Client: Which surface of the target does the binder cover?

Consultant: The target is an integrase catalytic domain-containing protein from Phytoplasma. The binder, a nanobody, covers an acidic loop, a neighboring helix and strand, and a partly hydrophobic stretch near the N-terminus. A structure prediction model supplies every structure and outcome here, so none is a measurement.

Client: These are the sequences, numbered sequentially along each chain rather than by an antibody scheme.

Target: MQYYTEEMILNRQFLNLAKNMKATRPHQILCGGITEVYYQDKVLYVSVVLDTYSRKILAYYVSDYEGAPLIIDTIDKLNVFENDCIFHSYLKFPYYKLDVEEILETKNLIQSFEDRQGIQKGKSSPCTYLTSFFSSFKCECIYYGIPNPRTISKKVMIEAICKYMSYYNLERMHSSLNYATPDAFEKNILKS

Starting nanobody: QVQLQESGGGLVQAGSSLRLACAATGSDFEKRRNGWYRQAPGKQRGMVAIILSDGQTFYADSVKGRFTISRDNAKNTVYLQMNSLKPEDTATYYCHANERDLSSGSLTVYRYWGQGTQVTVSS

A model of the two together, with the target as the first chain:
């Protein structure tokens, strides 16, 4: 189902803690998302956690399963954050599951959801950082990086995704970061 | 070990006010993130109001403007001031705390829940 039901909205309150906020340091506002990658007649799910300040991918997981287990396996890769840290996502499966809320709490993450109507015109949102990442990922890793998607093995596809994540954090320069890589940008801020 | 004790619930008429209190035991109260959650029969527990360790506050849209969360570090107590109560606010209200252990050199997060206090708003 593309959308959550009205019953879910009425039965449990979900908050947008990132409304009208912009991160001013690393590890303050994170965004989570899942994208699908197709190979042969099959699908892989790529779950990521992106720091909206540095644009760094702090954690990712690639699996052939979805649901709360995929998010749990992703969040497990994070260290516990010293300060309260907002974890923002769209209000959709599987992020609204209670198991996800529980694992986030163990990392000192506070769950936040984008408004039901989506991003309003002229408003900023942490989700736009993730949309930008997925666009670059699909273009650079998948469209230009995988010449044979109908014959590539699962193992080779996962290896390509993992190599892209490393390249993105350590080698890909961003004009919005004054032409630093996400990793270098984060390290310079945390060092000062 | 932290223990949370809620108080201040009751039966009131619509339009009334109530003030919930959540008394906490333990050190480092100001390092905690605190919240109030509520659960009506047949529904899942939902977030009502949060106060972060740095004092920032957030509210569910359904209570914004009517409810205020606050913290008194001297009394180790978190409050929820509930004004202009509606029948839809009827629920068991739970206090929540998220505490970080900094004493061991490793960062561990502990989570605590109170036993709950009933708020019933009649029309």
């Amino acid at each position: 189902m593309q959308y959550y039901t009205e019953e879910m909205i009425l039965n449990r309150q979900f908050l947008n803690l990132a409304k009208n906020m912009k991160a001013t340091r690393p590890h303050q506002i994170l965004c989570g998302g899942i994208t699908e990658v197709y190979y042969q007649d099959k699908v892989l799910y790529v779950s990521v956690v992106l720091d909206t300040y540095s644009r760094k991918i702090l954690a990712y997981y690639v699996s052939d399963y979805e649901g709360a287990p995929l998010i749990i396996d992703t969040i497990d890769k994070l260290n516990v954050f010293e300060n309260d840290c907002i974890f923002h996502s769209y209000l959709k499966f599987p992020y609204y599951k209670l198991d996800v809320e529980e694992i986030l709490e163990t990392k000192n993450l506070i769950q936040s959801f984008e408004d039901r109507q989506g991003i309003q015109k002229g408003k900023s949102s942490p989700c736009t950082y993730l949309t930008s990442f997925f666009s670059s990922f699909k273009c650079e890793c998948i469209y230009y990086g995988i010449p044979n998607p109908r014959t590539i093995s699962k193992k080779v596809m996962i290896e390509a995704i993992c190599k892209y994540m490393s390249y993105y954090n350590l080698e890909r320069m961003h004009s919005s970061l004054n032409y630093a890589t996400p990793d270098a940008f984060e390290k310079n801020i945390l060092k000062s | 070990q932290v223990q949370l004790q809620e108080s201040g619930g009751g039966l009131v008429q619509a339009g009334s006010s109530l003030r919930l209190a959540c008394a906490a035991t333990g050190s480092d109260f100001e390092k905690r993130r605190n919240g109030w959650y509520r659960q009506a029969p047949g529904k899942q527990r939902g977030m009502v109001a949060i106060i972060l360790s740095d004092g920032q506050t957030f509210y569910a849209d359904s209570v914004k403007g009517r409810f205020t969360i606050s913290r008194d570090n001297a009394k180790n107590t978190v409050y929820l001031q509930m004004n202009s109560l509606k029948p839809e606010d009827t629920a068991t209200y739970y206090c929540h705390a998220n505490e970080r252990d900094l004493s061991s050199g490793s960062l561990t997060v502990y989570r605590y829940w109170g036993q709950g206090t009933q708020v019933t708003v009649s029309s």

Each candidate is a mutation of the incumbent, the best design so far. What does lysine in place of the binder's Arg100 do?

Consultant: Predicted affinity is about the same, so the starting design stays. In CDR3, Arg100 hydrogen-bonds to the backbone of the target's Glu82 and rests against Asn108. Lysine keeps only the hydrogen bond, which suggests that another long, positive side chain can serve here.

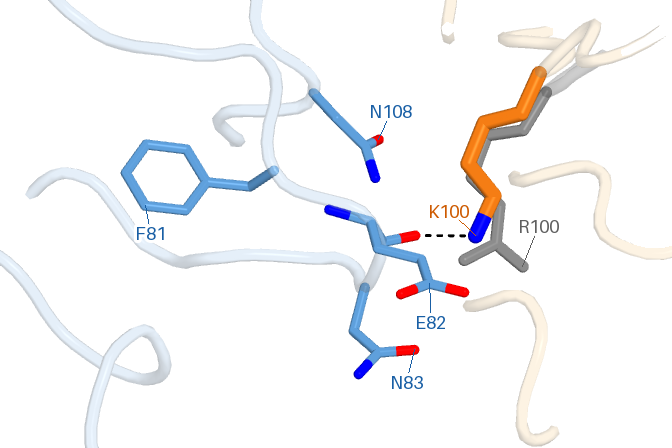
Lysine in place of Arg100 near Glu82 and Asn108, with the old side chain gray, the new one orange and target residues blue. Here and below, any dashes link polar atoms that lie close in one sampled model; the discussion ignores those that don't recur across predictions.

Client: And valine in place of Arg33, in CDR1?

Consultant: Predicted affinity is far lower, and the mutation is dropped. Arg33 forms salt bridges with the target's Asp84 and Glu105 and lies against Ile110. With valine, the model cannot place the binder reliably, probably because a short, neutral side chain cannot connect those acids.

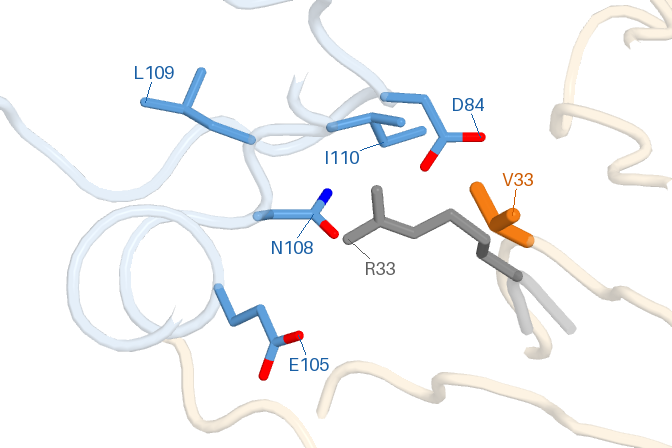
Valine in place of Arg33, with the target's Asp84, Glu105 and Ile110.

Client: What about valine in place of Ser53, in CDR2?

Consultant: This raises predicted affinity and becomes the incumbent. Serine's side-chain hydrogen bond to the target's Asp84 goes, while the backbone one remains. Elsewhere, the binder's Met47 gains a backbone hydrogen bond with Gln13, Ile50 meets Leu17, and Arg100 hydrogen-bonds to Asn83. The benefit may come from a better overall fit.

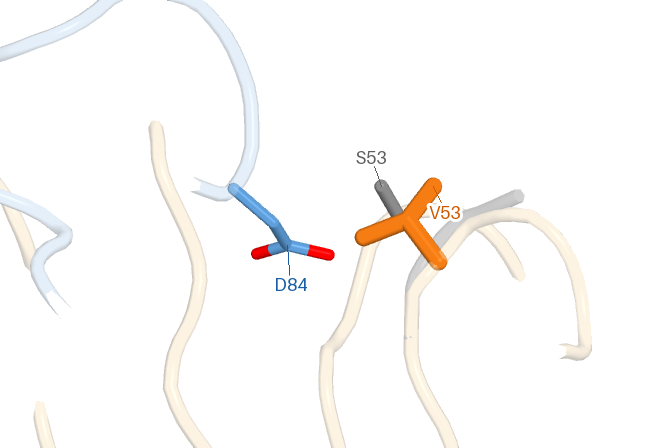
Valine in place of Ser53, beside the target's Asp84.

Client: How does phenylalanine in place of Arg100 fare?

Consultant: Its predicted affinity is much lower, so the incumbent stands. Arginine hydrogen-bonds to the target's Asn83 and Glu82 backbone, whereas the candidate has no dependable binding pose. An uncharged ring with no hydrogen-bond donor seems ill suited to this polar loop.

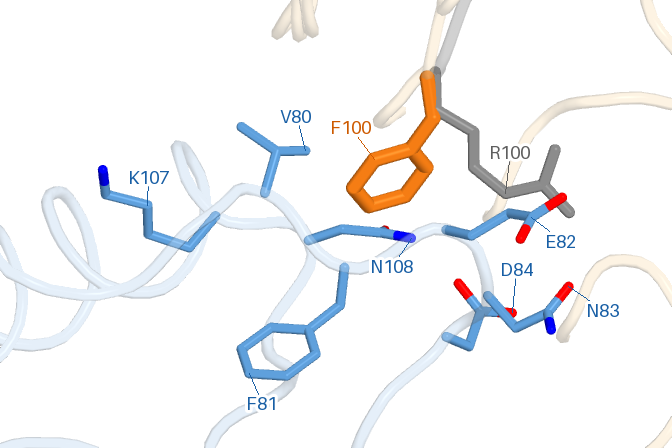
Phenylalanine in place of Arg100, overlaid on the earlier pose near the target's Glu82, Asn83 and Asn108.

Client: Suppose we put alanine in place of Arg33?

Consultant: Predicted affinity falls steeply, and arginine stays. In the incumbent it hydrogen-bonds to the target's Asn108 as well as pairing with Asp84 and Glu105. A methyl group can do none of this, which may be why no trustworthy complex emerges.

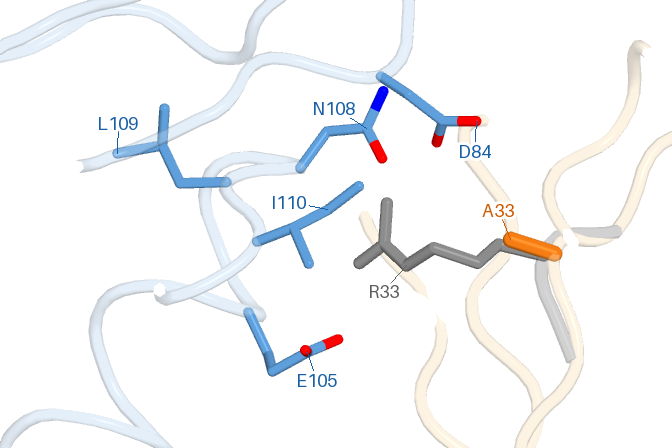
Alanine in place of Arg33, overlaid on the earlier pose with the target's Asp84, Glu105 and Asn108.

Client: Asparagine in place of Arg100?

Consultant: Predicted affinity is lower, and the candidate is set aside. Asparagine hydrogen-bonds to the backbone of the target's Phe81 and Glu82 but gives up Asn83 and Asn108. The binder's Met47 and Ile50 also lose their recently gained contacts. Backbone bonds apparently cannot replace arginine's reach and charge.

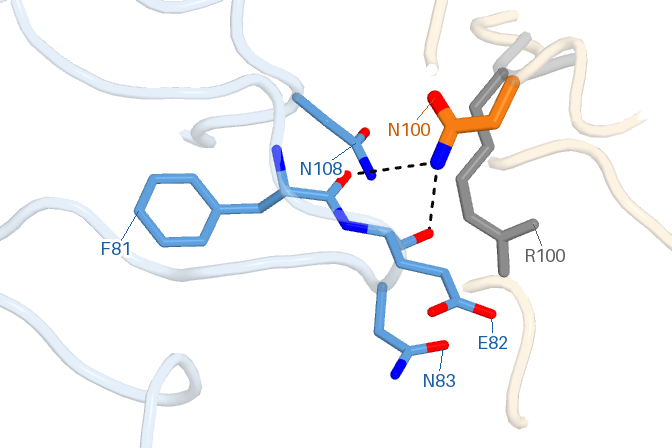
Asparagine in place of Arg100, near the target's Phe81, Glu82 and Asn83.

Client: What happens with lysine in place of Leu52, in CDR2?

Consultant: Predicted affinity drops sharply, so leucine remains. It nestles against the target's Asp84 and Ile110, and with lysine the binder's position becomes uncertain. Despite the nearby acid, this spot seems to prefer a nonpolar partner for Ile110.

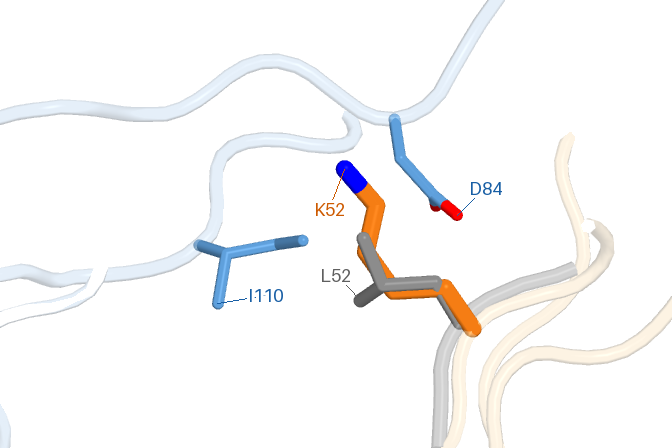
Lysine in place of Leu52, overlaid on the earlier pose with the target's Asp84 and Ile110.

Client: And glutamine in place of Arg100?

Consultant: It gives lower predicted affinity and is not kept. Glutamine bonds to the backbone of the target's Phe81 and Glu82 and still leans on Glu82, but misses Asn83 and Asn108. Since lysine is tolerated in the starting design without those two contacts, the missing positive charge is the likelier cause.

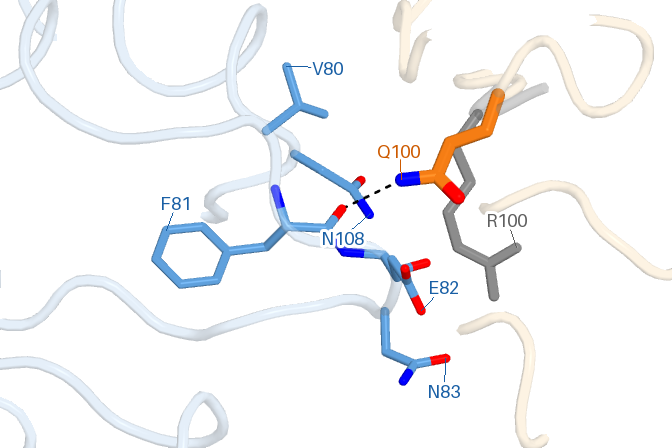
Glutamine in place of Arg100, near the target's Phe81, Glu82 and Asn108.

Client: What does proline in place of Arg33 give?

Consultant: Far lower predicted affinity, leaving the incumbent as it is. No credible pose is found. Proline cannot reproduce arginine's links to the target's Asp84, Glu105 and Asn108, and its ring may also strain CDR1.

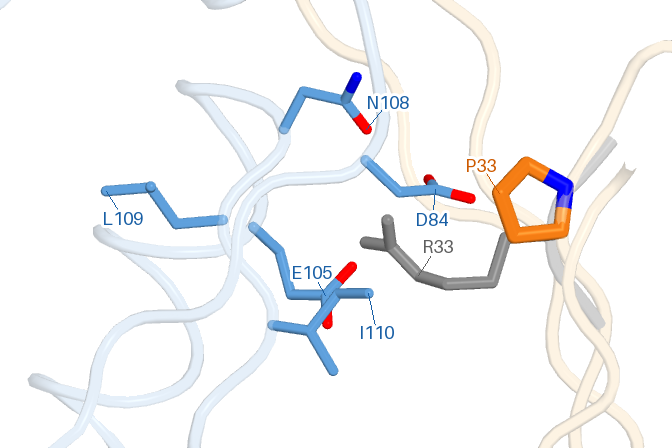
Proline in place of Arg33, overlaid on the earlier pose with the target's Asp84, Glu105 and Asn108.

Client: How about lysine in place of Leu102, in CDR3?

Consultant: Predicted affinity is higher, making this the incumbent, with Val53 retained. Leucine only grazes the target's Glu82, while lysine forms a salt bridge with it, plausibly putting an unused charge to work. The binder's Gln44 also comes to rest against Tyr4.

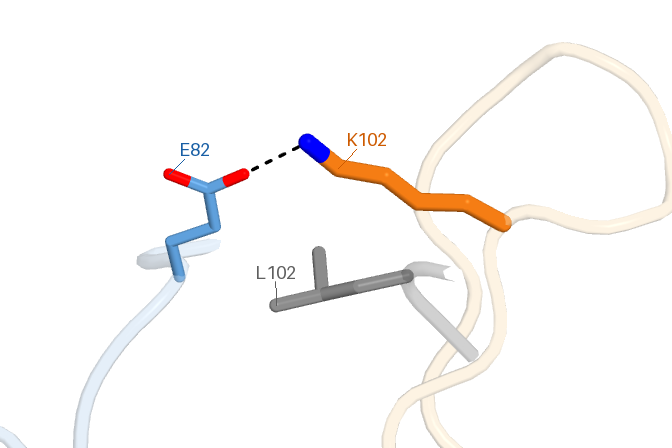
Lysine in place of Leu102 beside the target's Glu82, with the old binder overlaid on the new pose.

Client: Arginine in place of Tyr59, in CDR2?

Consultant: Predicted affinity is essentially unchanged, and tyrosine stays. Either side chain merely brushes the target's Leu15, so there seems little direct contact to gain or lose.

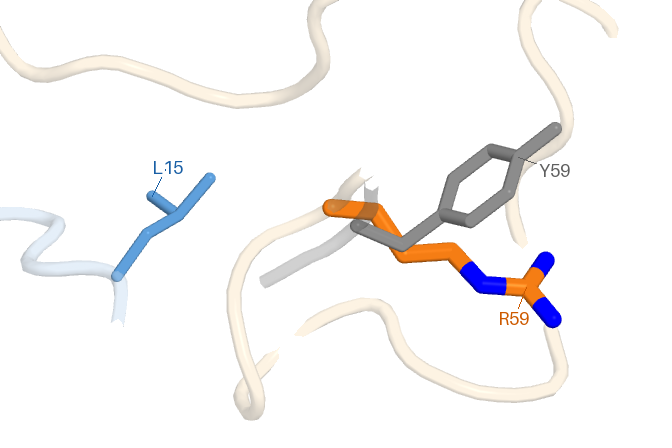
Arginine in place of Tyr59, near the target's Leu15.

Client: What about tryptophan in place of Arg33?

Consultant: Predicted affinity is much lower, so it is discarded. The model finds no convincing arrangement of the two chains. Tryptophan is large but cannot form arginine's salt bridges to the target's Asp84 and Glu105, so bulk appears to be no substitute for charge.

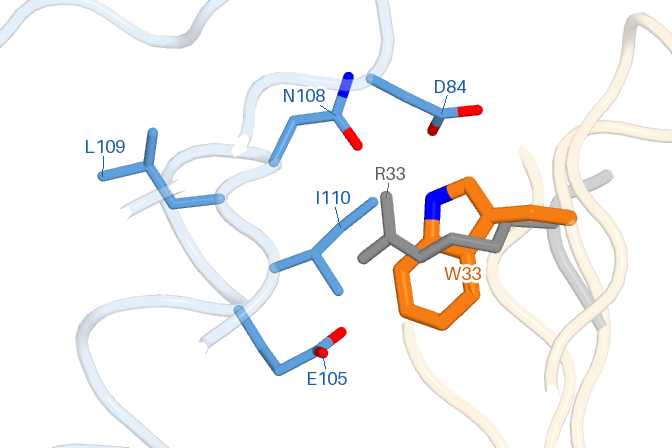
Tryptophan in place of Arg33, overlaid on the earlier pose with the target's Asp84, Glu105 and Ile110.

Client: And aspartate in place of Tyr59?

Consultant: Here predicted affinity is higher, and Asp59 joins Val53 and Lys102 in the incumbent. Like tyrosine, aspartate hardly contacts the target's Leu15. The binder's Lys43 settles against Asn11, while its Asp61 approaches the similarly charged Asp115, normally a drawback. These contacts do not clearly explain the gain.

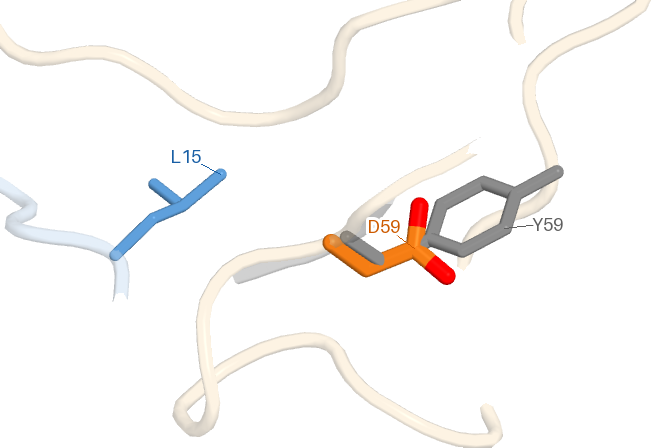
Aspartate in place of Tyr59, near the target's Leu15.

Client: How does proline in place of Lys102 do?

Consultant: It lowers predicted affinity, so lysine is retained. The salt bridge to the target's Glu82 disappears, and proline makes no lasting contact. The binder's Arg33 and Asn98 also lose their bonds to Glu105, and Arg100 leaves Asn108. Both lost charge and a reshaped CDR3 could contribute.

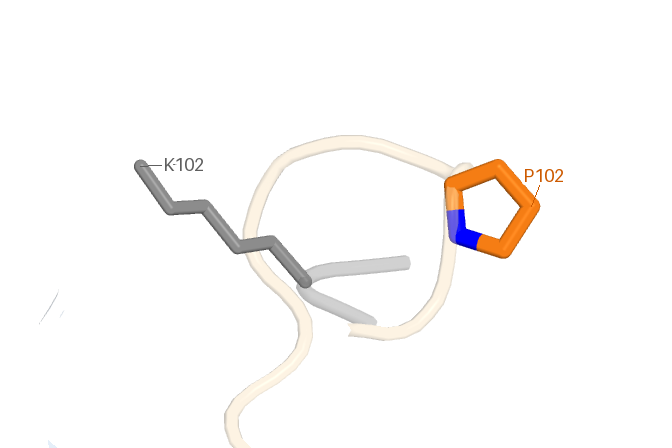
Proline in place of Lys102, with the old binder overlaid on the new pose and no target residue near enough to draw.

Client: Lysine in place of Arg111, in CDR3?

Consultant: Predicted affinity is far lower, and the incumbent holds. Arginine lies against Glu105 in the target's helix. Lysine does too, and even adds salt bridges with Glu102 and Glu105, so the contacts do not account for the loss. Extra charge pairs are no guarantee of a better prediction.

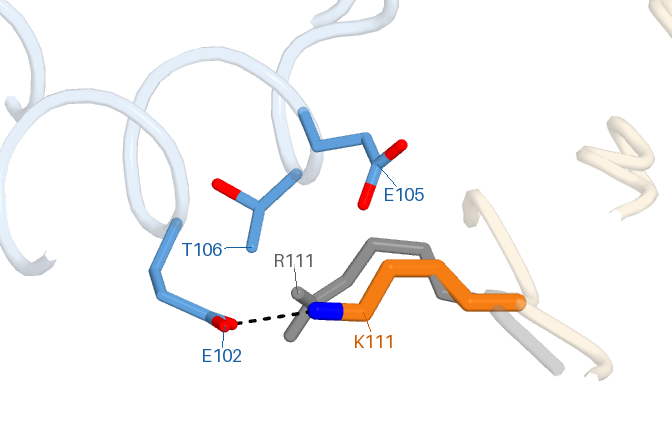
Lysine in place of Arg111, with the target's Glu102, Glu105 and Thr106.

Client: What about asparagine in place of Leu52?

Consultant: Predicted affinity is much lower, so leucine stays. Its fit against the target's Asp84 and Ile110 gives way to an unreliable pose. Asparagine is close to leucine in size but polar, which, together with the lysine result, points to a need for hydrophobic contact.

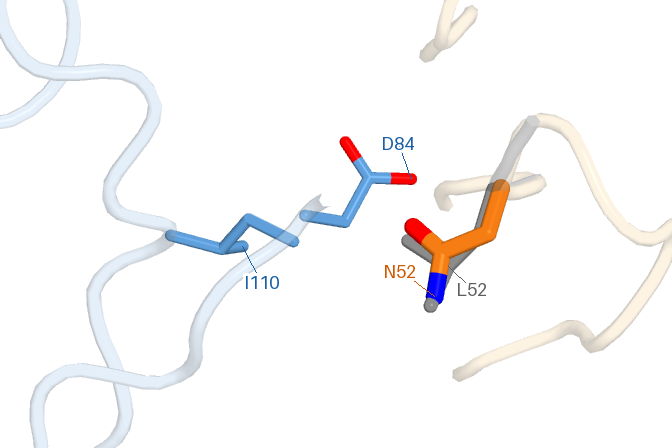
Asparagine in place of Leu52, overlaid on the earlier pose with the target's Asp84 and Ile110.

Client: And arginine in place of Leu107, in CDR3?

Consultant: Predicted affinity is higher, and the mutation is adopted. Leucine sits against the target's Val80 and Glu82, whereas arginine only skims Asn79, Val80 and Thr106. Around it, the binder's Arg33 gains a hydrogen bond to the Leu109 backbone, His96 meets Glu105, and Arg100 meets Val80. Arg33 and Asn98 lose their bonds to Glu105, and Arg100 its bond to the Glu82 backbone. The gain may reflect this rearrangement or added positive charge near an acidic surface.

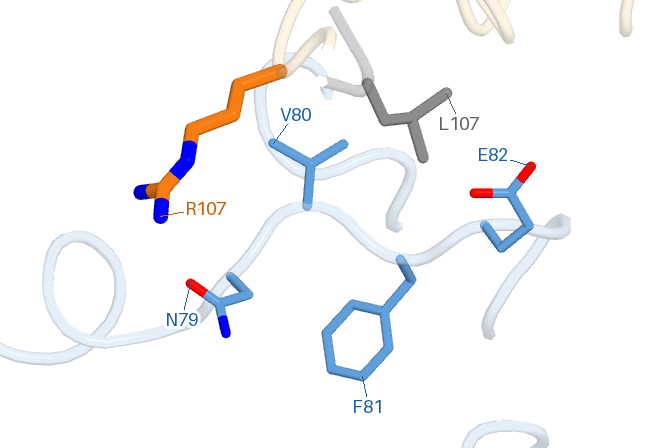
Arginine in place of Leu107, near the target's Asn79, Val80 and Glu82.

Client: Which design is best overall?

Consultant: The one combining Val53, Asp59, Lys102 and Arg107. Its predicted affinity is far higher than the starting design's, and its interface is modelled with confidence.

Final nanobody: QVQLQESGGGLVQAGSSLRLACAATGSDFEKRRNGWYRQAPGKQRGMVAIILVDGQTFDADSVKGRFTISRDNAKNTVYLQMNSLKPEDTATYYCHANERDKSSGSRTVYRYWGQGTQVTVSS

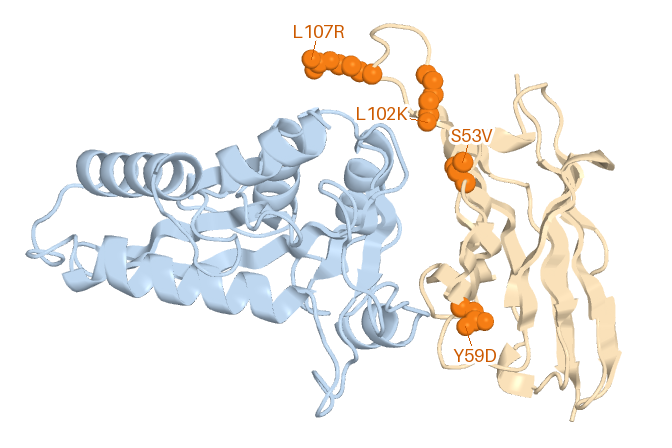
The final complex, with the target pale blue, the binder pale orange and side chains that differ from the start as orange spheres.

Client: So what does this target want from a binder?

Consultant: The predictions favor long, positive side chains facing its acidic loop and helix: Arg33 at the target's Asp84, Arg100 and Lys102 at Glu82, and Arg111 at Glu105. Lysine looks acceptable at binder position 100, but not at 111. They also favor hydrophobic Leu52 against the target's Ile110, with Val53 beside Asp84. Asp59 and Arg107 help, apparently indirectly. The binder's Met47 and Phe58 cover the target's Leu15, Leu17 and Met21, though no candidate tests them.

The changes to avoid, by these predictions, are neutral residues at binder positions 33 and 100, polar or charged ones at 52, and proline at 102.